Mutating a helical minibinder against a Streptomyces family I36 peptidase inhibitor

A loop glutamine, lying just past the end of a strand and close to a tyrosine, marks the binding site on this target, a family I36 peptidase inhibitor from Streptomyces. All structures and binding outcomes here are computational estimates, and none has been measured.

Target sequence: MRFRRTVGAAGAALAVAATTLTLAPSASAAKADCPRGYVCVWDTPSFEGEPTRMSQGDIETNLTSNTGIRIYNNGVHHQNADHIWYRVTKGDGEVVEGCPHYPPDTPNYRTVSGPVTFEWARWGGEC

Starting binder, 94 residues: GRAARRRQVRELEALFRAVGDPLREARRGFRRMVSDGAPIIEAWNFAAGELEAHYFERIHHASGRAKRRYRRELRRVDRQLRRIRRSIARDEAQ

Structure prediction before any mutation:
Amino acid sequence: MRFRRTVGAAGAALAVAATTLTLAPSASAAKADCPRGYVCVWDTPSFEGEPTRMSQGDIETNLTSNTGIRIYNNGVHHQNADHIWYRVTKGDGEVVEGCPHYPPDTPNYRTVSGPVTFEWARWGGEC
Amino acid sequence: GRAARRRQVRELEALFRAVGDPLREARRGFRRMVSDGAPIIEAWNFAAGELEAHYFERIHHASGRAKRRYRRELRRVDRQLRRIRRSIARDEAQ
């Protein structure tokens, strides 16, 4: 007694679970959009996309953001002109200041979240 | 020294002059800083900021051939700014 069974091919929908990789730029890739010797400012609280402001010198142009800003010092050593001194004013009027170091030392960037106005970034000495 | 400072100021002035009228007030501010005896690196930082902002603004609002031209001009200005900054750093190291 011999049974031969034809195996019915169930229609397998190949759901390739396309892992939709949301392209999230890495912090180091986003930093690469800030050229060496520059201070760069994003109008987001992250390293995403091209900087909204950048300069080898000072930045005196205000920048308003509803979500935040990030300030990155990609500068080089120069006595009294290698730290970025900055001022940011929050929506409630609180002032945030600091002086990020040039790489590879840290901190070399600062993030201020929420509604803010970036006021200026100026090269100066150690804080 | 003094000779290096004068050369560096002349080179920065030349970058302002190449742009002309749009940066007339910035050039006056630069001259005031120099006349007041500001350290040359501070005058350089001011000049770099004003010059780069001028081109960055125009790049942002331009399209096509005009955008490409402003980008080329900015790259040329940035090379000169870096050269001048290296000269400042070398002079201060002595």

The glutamine is target Gln56. From binder helix 3, Trp44 rests against it and Glu52 hydrogen-bonds to it, while Ile41, Asn45 and Phe56 meet the surrounding surface. Helix 4 adds hydrogen bonds from Asp78, Arg85 and Glu92. Each mutant is made from the current lead and compared with it, beginning with this design.

The binder is changed by Gly49Asp, and severe impairment of binding is predicted. Gly49, in helix 3, grazes target Ser55, Gly57 and Asp58, whereas the mutant has no reliable bound pose. A side chain here probably crowds the loop, and a carboxylate may also repel Asp58. Glycine stays.

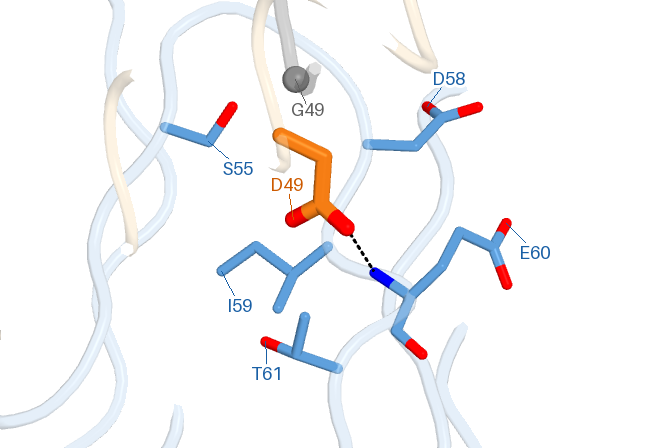
Gly49Asp near target Ser55, Asp58 and Glu60, with the old side chain gray, the new one orange and target residues blue. Each close-up shows one of several predicted models, with close polar atoms joined by dashes; the discussion ignores those that don't recur across predictions.

Introducing Glu52Leu in helix 3 and Arg82Val in helix 4 sharply lowers predicted affinity. Glu52 hydrogen-bonds to target Ser55 and to both the side chain and backbone of Gln56, while Arg82 only brushes target Tyr38 and Gln56. The mutant cannot be placed with confidence. Leucine's inability to make those hydrogen bonds is a likely cause, though the two mutations are not separated. Both are dropped.

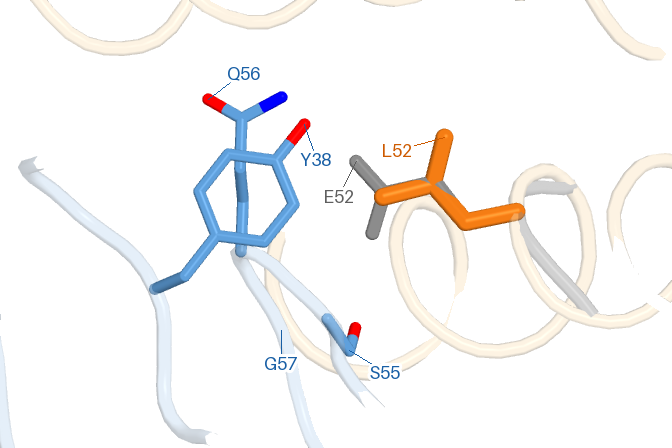
Glu52Leu overlaid on the earlier pose, with target Tyr38, Ser55 and Gln56.

In the Phe46Tyr mutant, modelled binding is stronger than in the current lead. This helix 3 position makes only glancing contact with target Asp58, before and after. The added hydroxyl may suit a polar edge of the interface, but the contacts do not explain the gain. This mutant becomes the current lead.

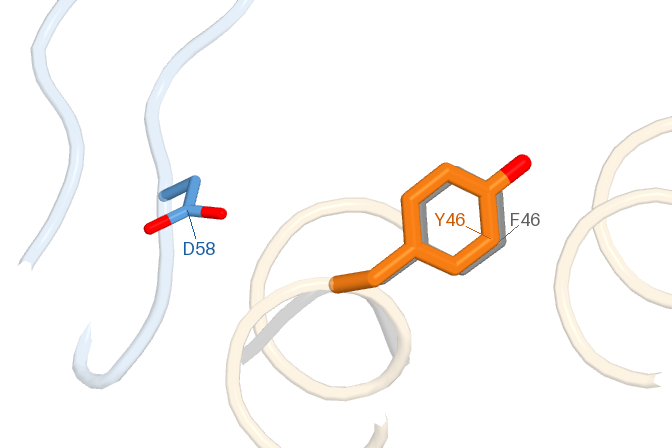
Phe46Tyr beside target Asp58.

Helix 4 is changed by Asp78Gln and Ala89Arg, and what follows is a large predicted loss of binding. Asp78 hydrogen-bonds to target Tyr38 and Gln56, and Ala89 lies just within reach of target His78. With two longer side chains and a more positive helix, no dependable pose emerges, so the cause remains unclear. The lead is unchanged.

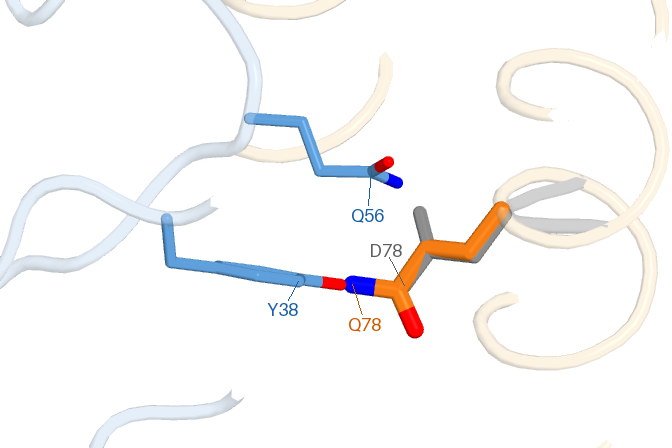
Asp78Gln overlaid on the earlier pose, with target Tyr38 and Gln56.

Introducing Ile41Pro, Phe56Lys and Arg85Met greatly lowers computed affinity. In the lead, Ile41 sits against target His78 and Ala81, Phe56 against target Met54, and Arg85 hydrogen-bonds to the Ala81 backbone. The mutant has no convincing placement. Proline may distort helix 3, lysine is a poorer partner for methionine than an aromatic ring, and methionine cannot donate arginine's hydrogen bond. Any of these could contribute, and none is kept.

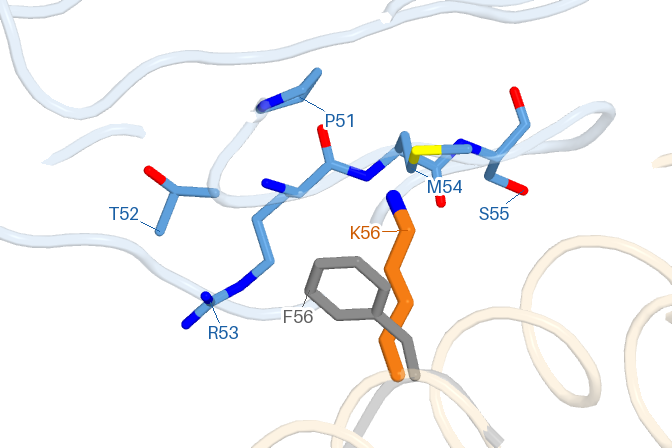
Phe56Lys overlaid on the earlier pose, with target Arg53, Met54 and Ser55.

In the mutant carrying Asn45Ala, Arg82Ser and Glu92Arg, predicted binding is far weaker than in the current lead. Ala45 keeps the backbone-to-backbone hydrogen bond with target Asp58 but loses asparagine's packing against target Trp123. Ser82 gains a hydrogen bond to target Gln56. Arg92 gives up glutamate's hydrogen bond to target His78 and only skims His78, Gln79 and Asn80. The losses seem to outweigh the gain, and the set is discarded.

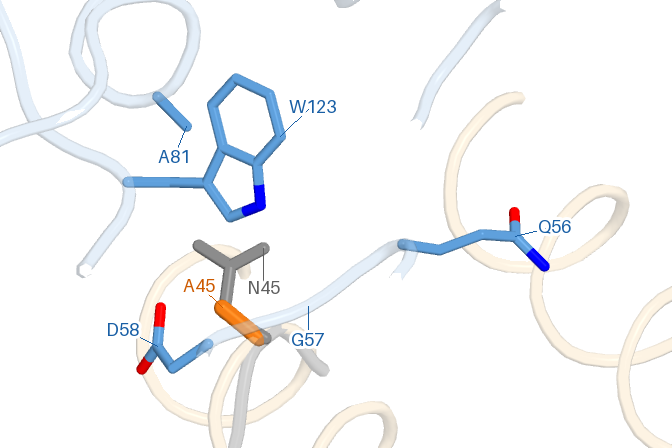
Asn45Ala with target Gly57, Asp58 and Trp123.

The binder is changed by Asn45Asp alone, and the computed result is a major impairment. Asn45 lies against target Trp123 and pairs its backbone with that of target Asp58, but the mutant finds no trustworthy pose. Aspartate has nearly the same shape as asparagine, which points to its negative charge, close to Asp58, as the likely problem. Asn45 stays.

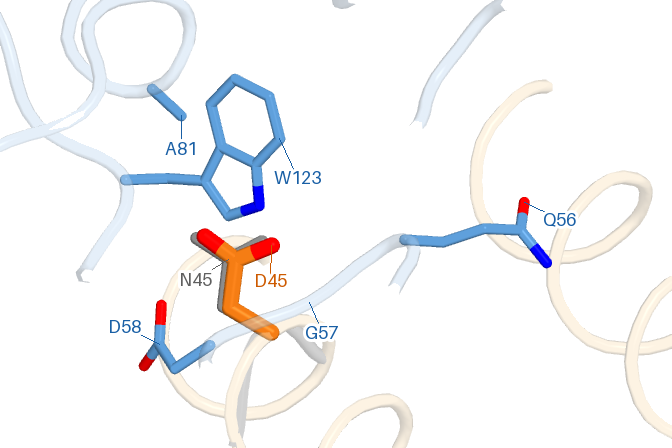
Asn45Asp overlaid on the earlier pose, with target Gly57, Asp58 and Trp123.

Introducing Ile41Ser steeply lowers expected affinity. Isoleucine covers target His78 and Ala81, and with serine the complex is no longer confidently modelled. A small polar side chain presumably cannot replace that hydrophobic packing. Ile41 is retained.

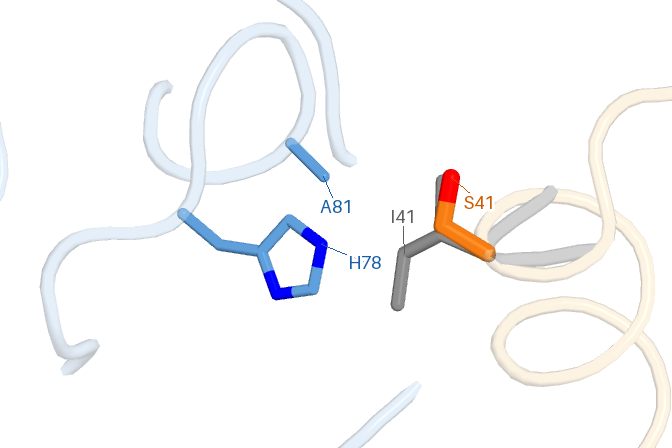
Ile41Ser overlaid on the earlier pose, with target His78 and Ala81.

In the Arg85Lys and Ala89Arg double mutant, modelled binding is much weaker than in the current lead. Beforehand, Arg85 hydrogen-bonds to the backbone of target Ala81 and Ala89 grazes target His78. Afterwards the pose is uncertain. Lysine keeps the charge with less reach, but no reliable contacts are available to explain the loss. The pair is set aside.

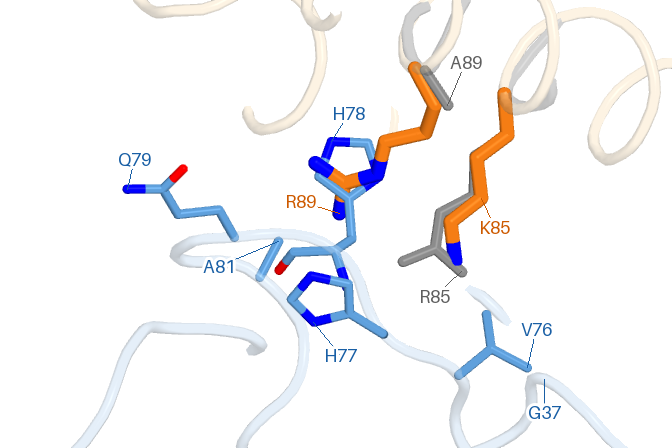
Arg85Lys and Ala89Arg overlaid on the earlier pose, with target His77, His78 and Ala81.

The binder is changed by Glu42Gln, His60Lys and Ala89Arg, and enhanced binding is predicted. Positions 42 and 60, in helix 3, have no persistent target contact before or after. Where alanine hardly reaches target His78, Arg89 lies against it and hydrogen-bonds to the backbone of target His77. That is a plausible source of the gain, but Ala89Arg also appears in two much poorer mutants, so its companions may matter. All three mutations enter the current lead.

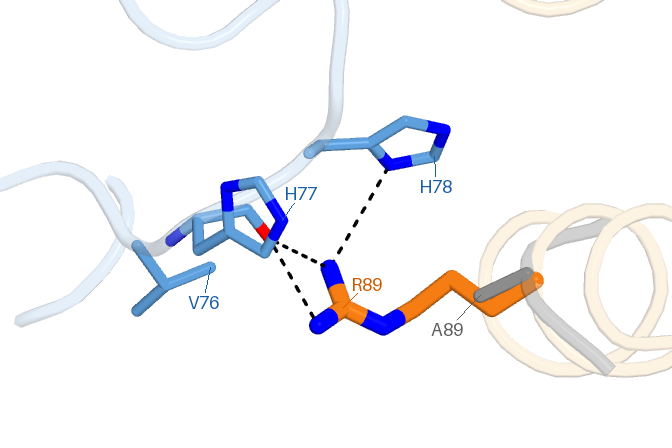
Ala89Arg with target Val76, His77 and His78.

Introducing Ala48Val and Glu52Ala into helix 3 drastically lowers predicted affinity. Ala48 lightly touches target Ser55 and Gly57, and Glu52 holds target Ser55 and Gln56 through packing and hydrogen bonds. No credible pose remains. Alanine cannot supply that polar network, and the branched valine may crowd the loop. Neither is kept.

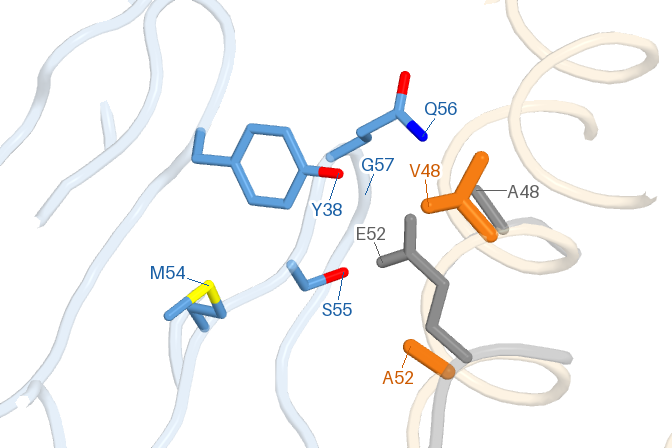
Glu52Ala and Ala48Val overlaid on the earlier pose, with target Ser55, Gln56 and Gly57.

With Leu81Lys and Arg89Ile in helix 4, computed binding is far weaker than in the current lead. Lys81 turns a faint contact with target Gln56 into a hydrogen bond, and binder Asn45 gains packing against target Gly57. However, Ile89 loses the hydrogen bond to the target His77 backbone and most contact with His78, while binder Glu52 loses a hydrogen bond and its packing with Gln56. Lys81 may compete with Glu52, and isoleucine may be too short and nonpolar for the histidine loop. The lead stands.

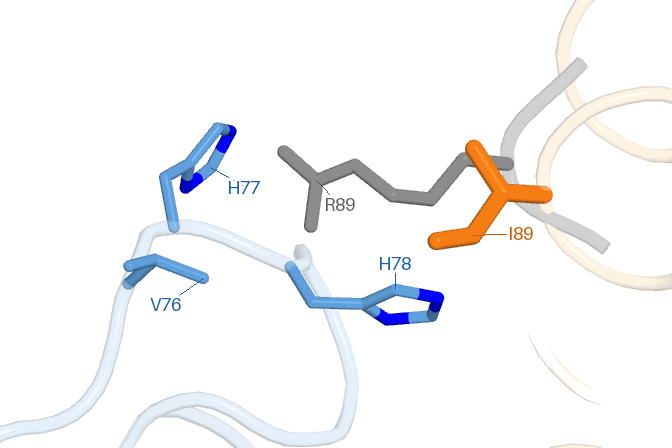
Arg89Ile with target Val76, His77 and His78.

The binder is changed by Asp78Gln and Arg85Lys, and what follows is a predicted enhancement of binding. In the lead, Asp78 hydrogen-bonds to target Gln56, whereas Gln78 bonds to target Tyr38. Arg85 by now makes only marginal contacts, and Lys85 just brushes target His78. Elsewhere, binder Glu52 gains a hydrogen bond to Tyr38 but loses packing with target Ser55, and binder Asn45 settles against target Gly57. The rearranged network around Tyr38 may account for the gain. Each mutation fares badly when paired with Ala89Arg in an earlier lead, so context appears to matter. Both are carried forward.

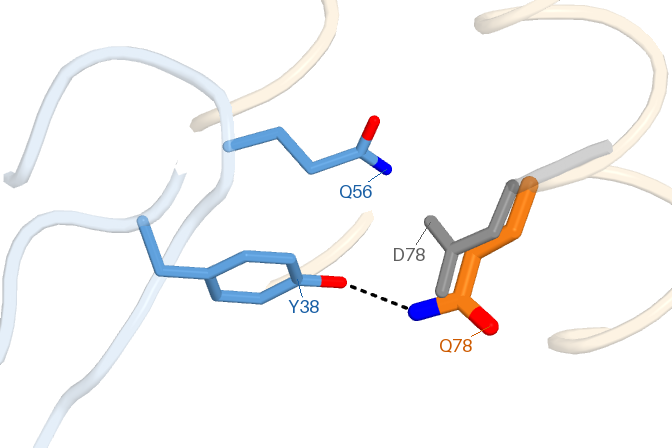
Asp78Gln with target Tyr38 and Gln56.

Introducing Glu52Tyr, Phe56Trp and Lys85Gln strongly lowers modelled affinity. In the lead, Glu52 hydrogen-bonds to target Tyr38, Ser55 and Gln56, Phe56 rests on target Met54, and Lys85 is peripheral. The mutant cannot be positioned reliably. Tyrosine probably cannot reproduce the carboxylate's bonds, and tryptophan may be too bulky, though their effects are not separable. All three are dropped.

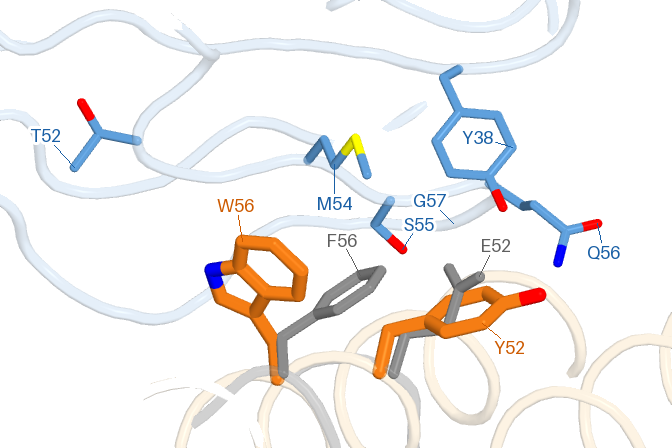
Glu52Tyr and Phe56Trp overlaid on the earlier pose, with target Tyr38, Met54, Ser55 and Gln56.

In the mutant combining Ile41Val, Glu50Ile and Glu52Arg, expected binding is much weaker than in the current lead. Valine shortens the side chain covering target His78 and Ala81, and isoleucine replaces a helix 3 glutamate that scarcely meets target Glu60. Arginine reverses the charge facing target Tyr38, Ser55 and Gln56, putting donors where acceptors were. That seems the likeliest culprit, although there is no secure pose to confirm it. The lead is retained.

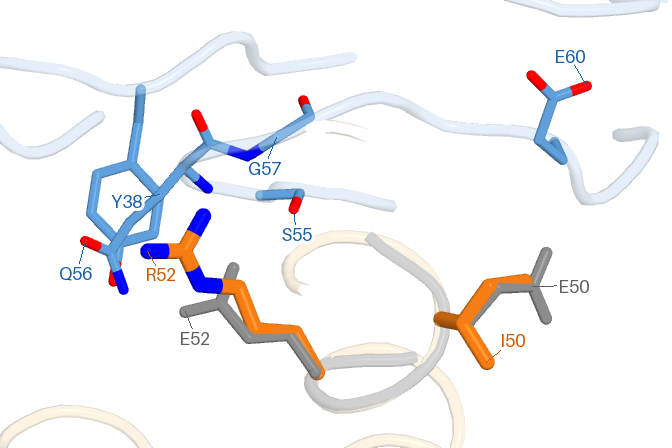
Glu52Arg and Glu50Ile overlaid on the earlier pose, with target Tyr38, Ser55, Gln56 and Glu60.

The binder is changed by the reversion Tyr46Phe, and severe impairment is predicted. Either ring only grazes target Asp58, so the contacts again offer no explanation. Still, single mutations in opposite directions now agree in favoring the hydroxyl. Tyr46 stays.

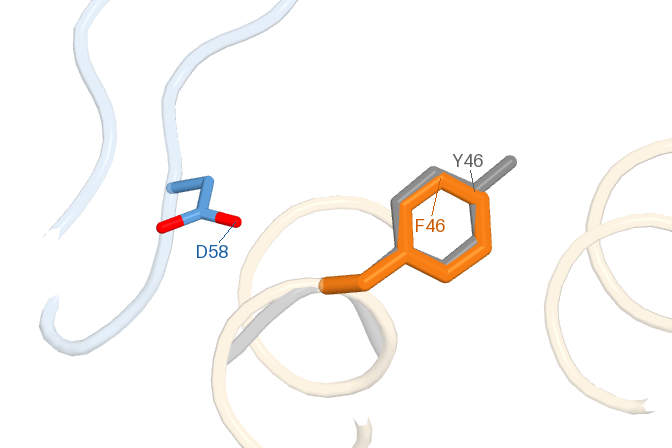
Tyr46Phe beside target Asp58.

The best design overall carries Glu42Gln, Phe46Tyr, His60Lys, Asp78Gln, Arg85Lys and Ala89Arg. It is predicted to bind far better than the start, and its interface is modelled with confidence.

Final sequence: GRAARRRQVRELEALFRAVGDPLREARRGFRRMVSDGAPIIQAWNYAAGELEAHYFERIKHASGRAKRRYRRELRRVQRQLRRIKRSIRRDEAQ

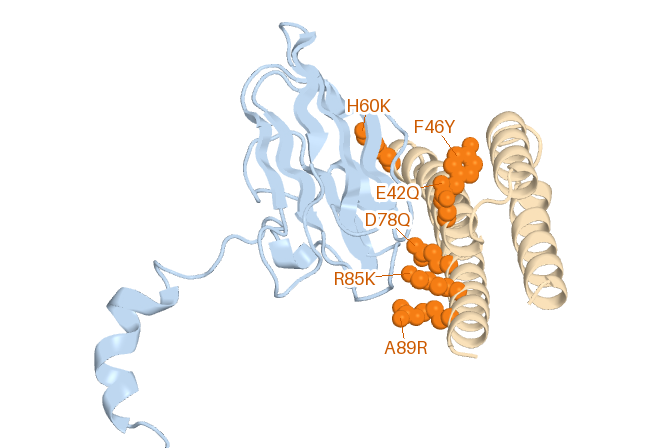
The final complex, with the target pale blue, the binder pale orange and side chains that differ from the start as orange spheres.

The predictions favor a binder with a polar centre and packing on either side. Binder Glu52 hydrogen-bonds to target Tyr38, Ser55 and Gln56, and every mutant replacing it fares far worse, although always alongside other mutations. Around it, the favored helix 3 has hydrophobic Ile41 against target His78 and Ala81, aromatic Trp44 against Gln56 and Phe56 against Met54. Neutral Asn45 meets target Gly57 and Trp123 and pairs its backbone with Asp58. Tyrosine is preferred to phenylalanine at binder position 46, despite its slight contact.

On helix 4, the favored combination uses long polar side chains: Gln78 for target Tyr38, Arg89 for the His77 backbone and His78, and Glu92 for His78. These are best regarded as a set, since their separate contributions are untested. Binder Lys60 ends up near the like charge of target Arg53 and should not be assumed helpful. The predictions argue against aspartate at binder positions 45 and 49 near target Asp58, a small polar residue at 41, and combinations that give up the hydrogen bonds of Glu52, Arg89 or Glu92.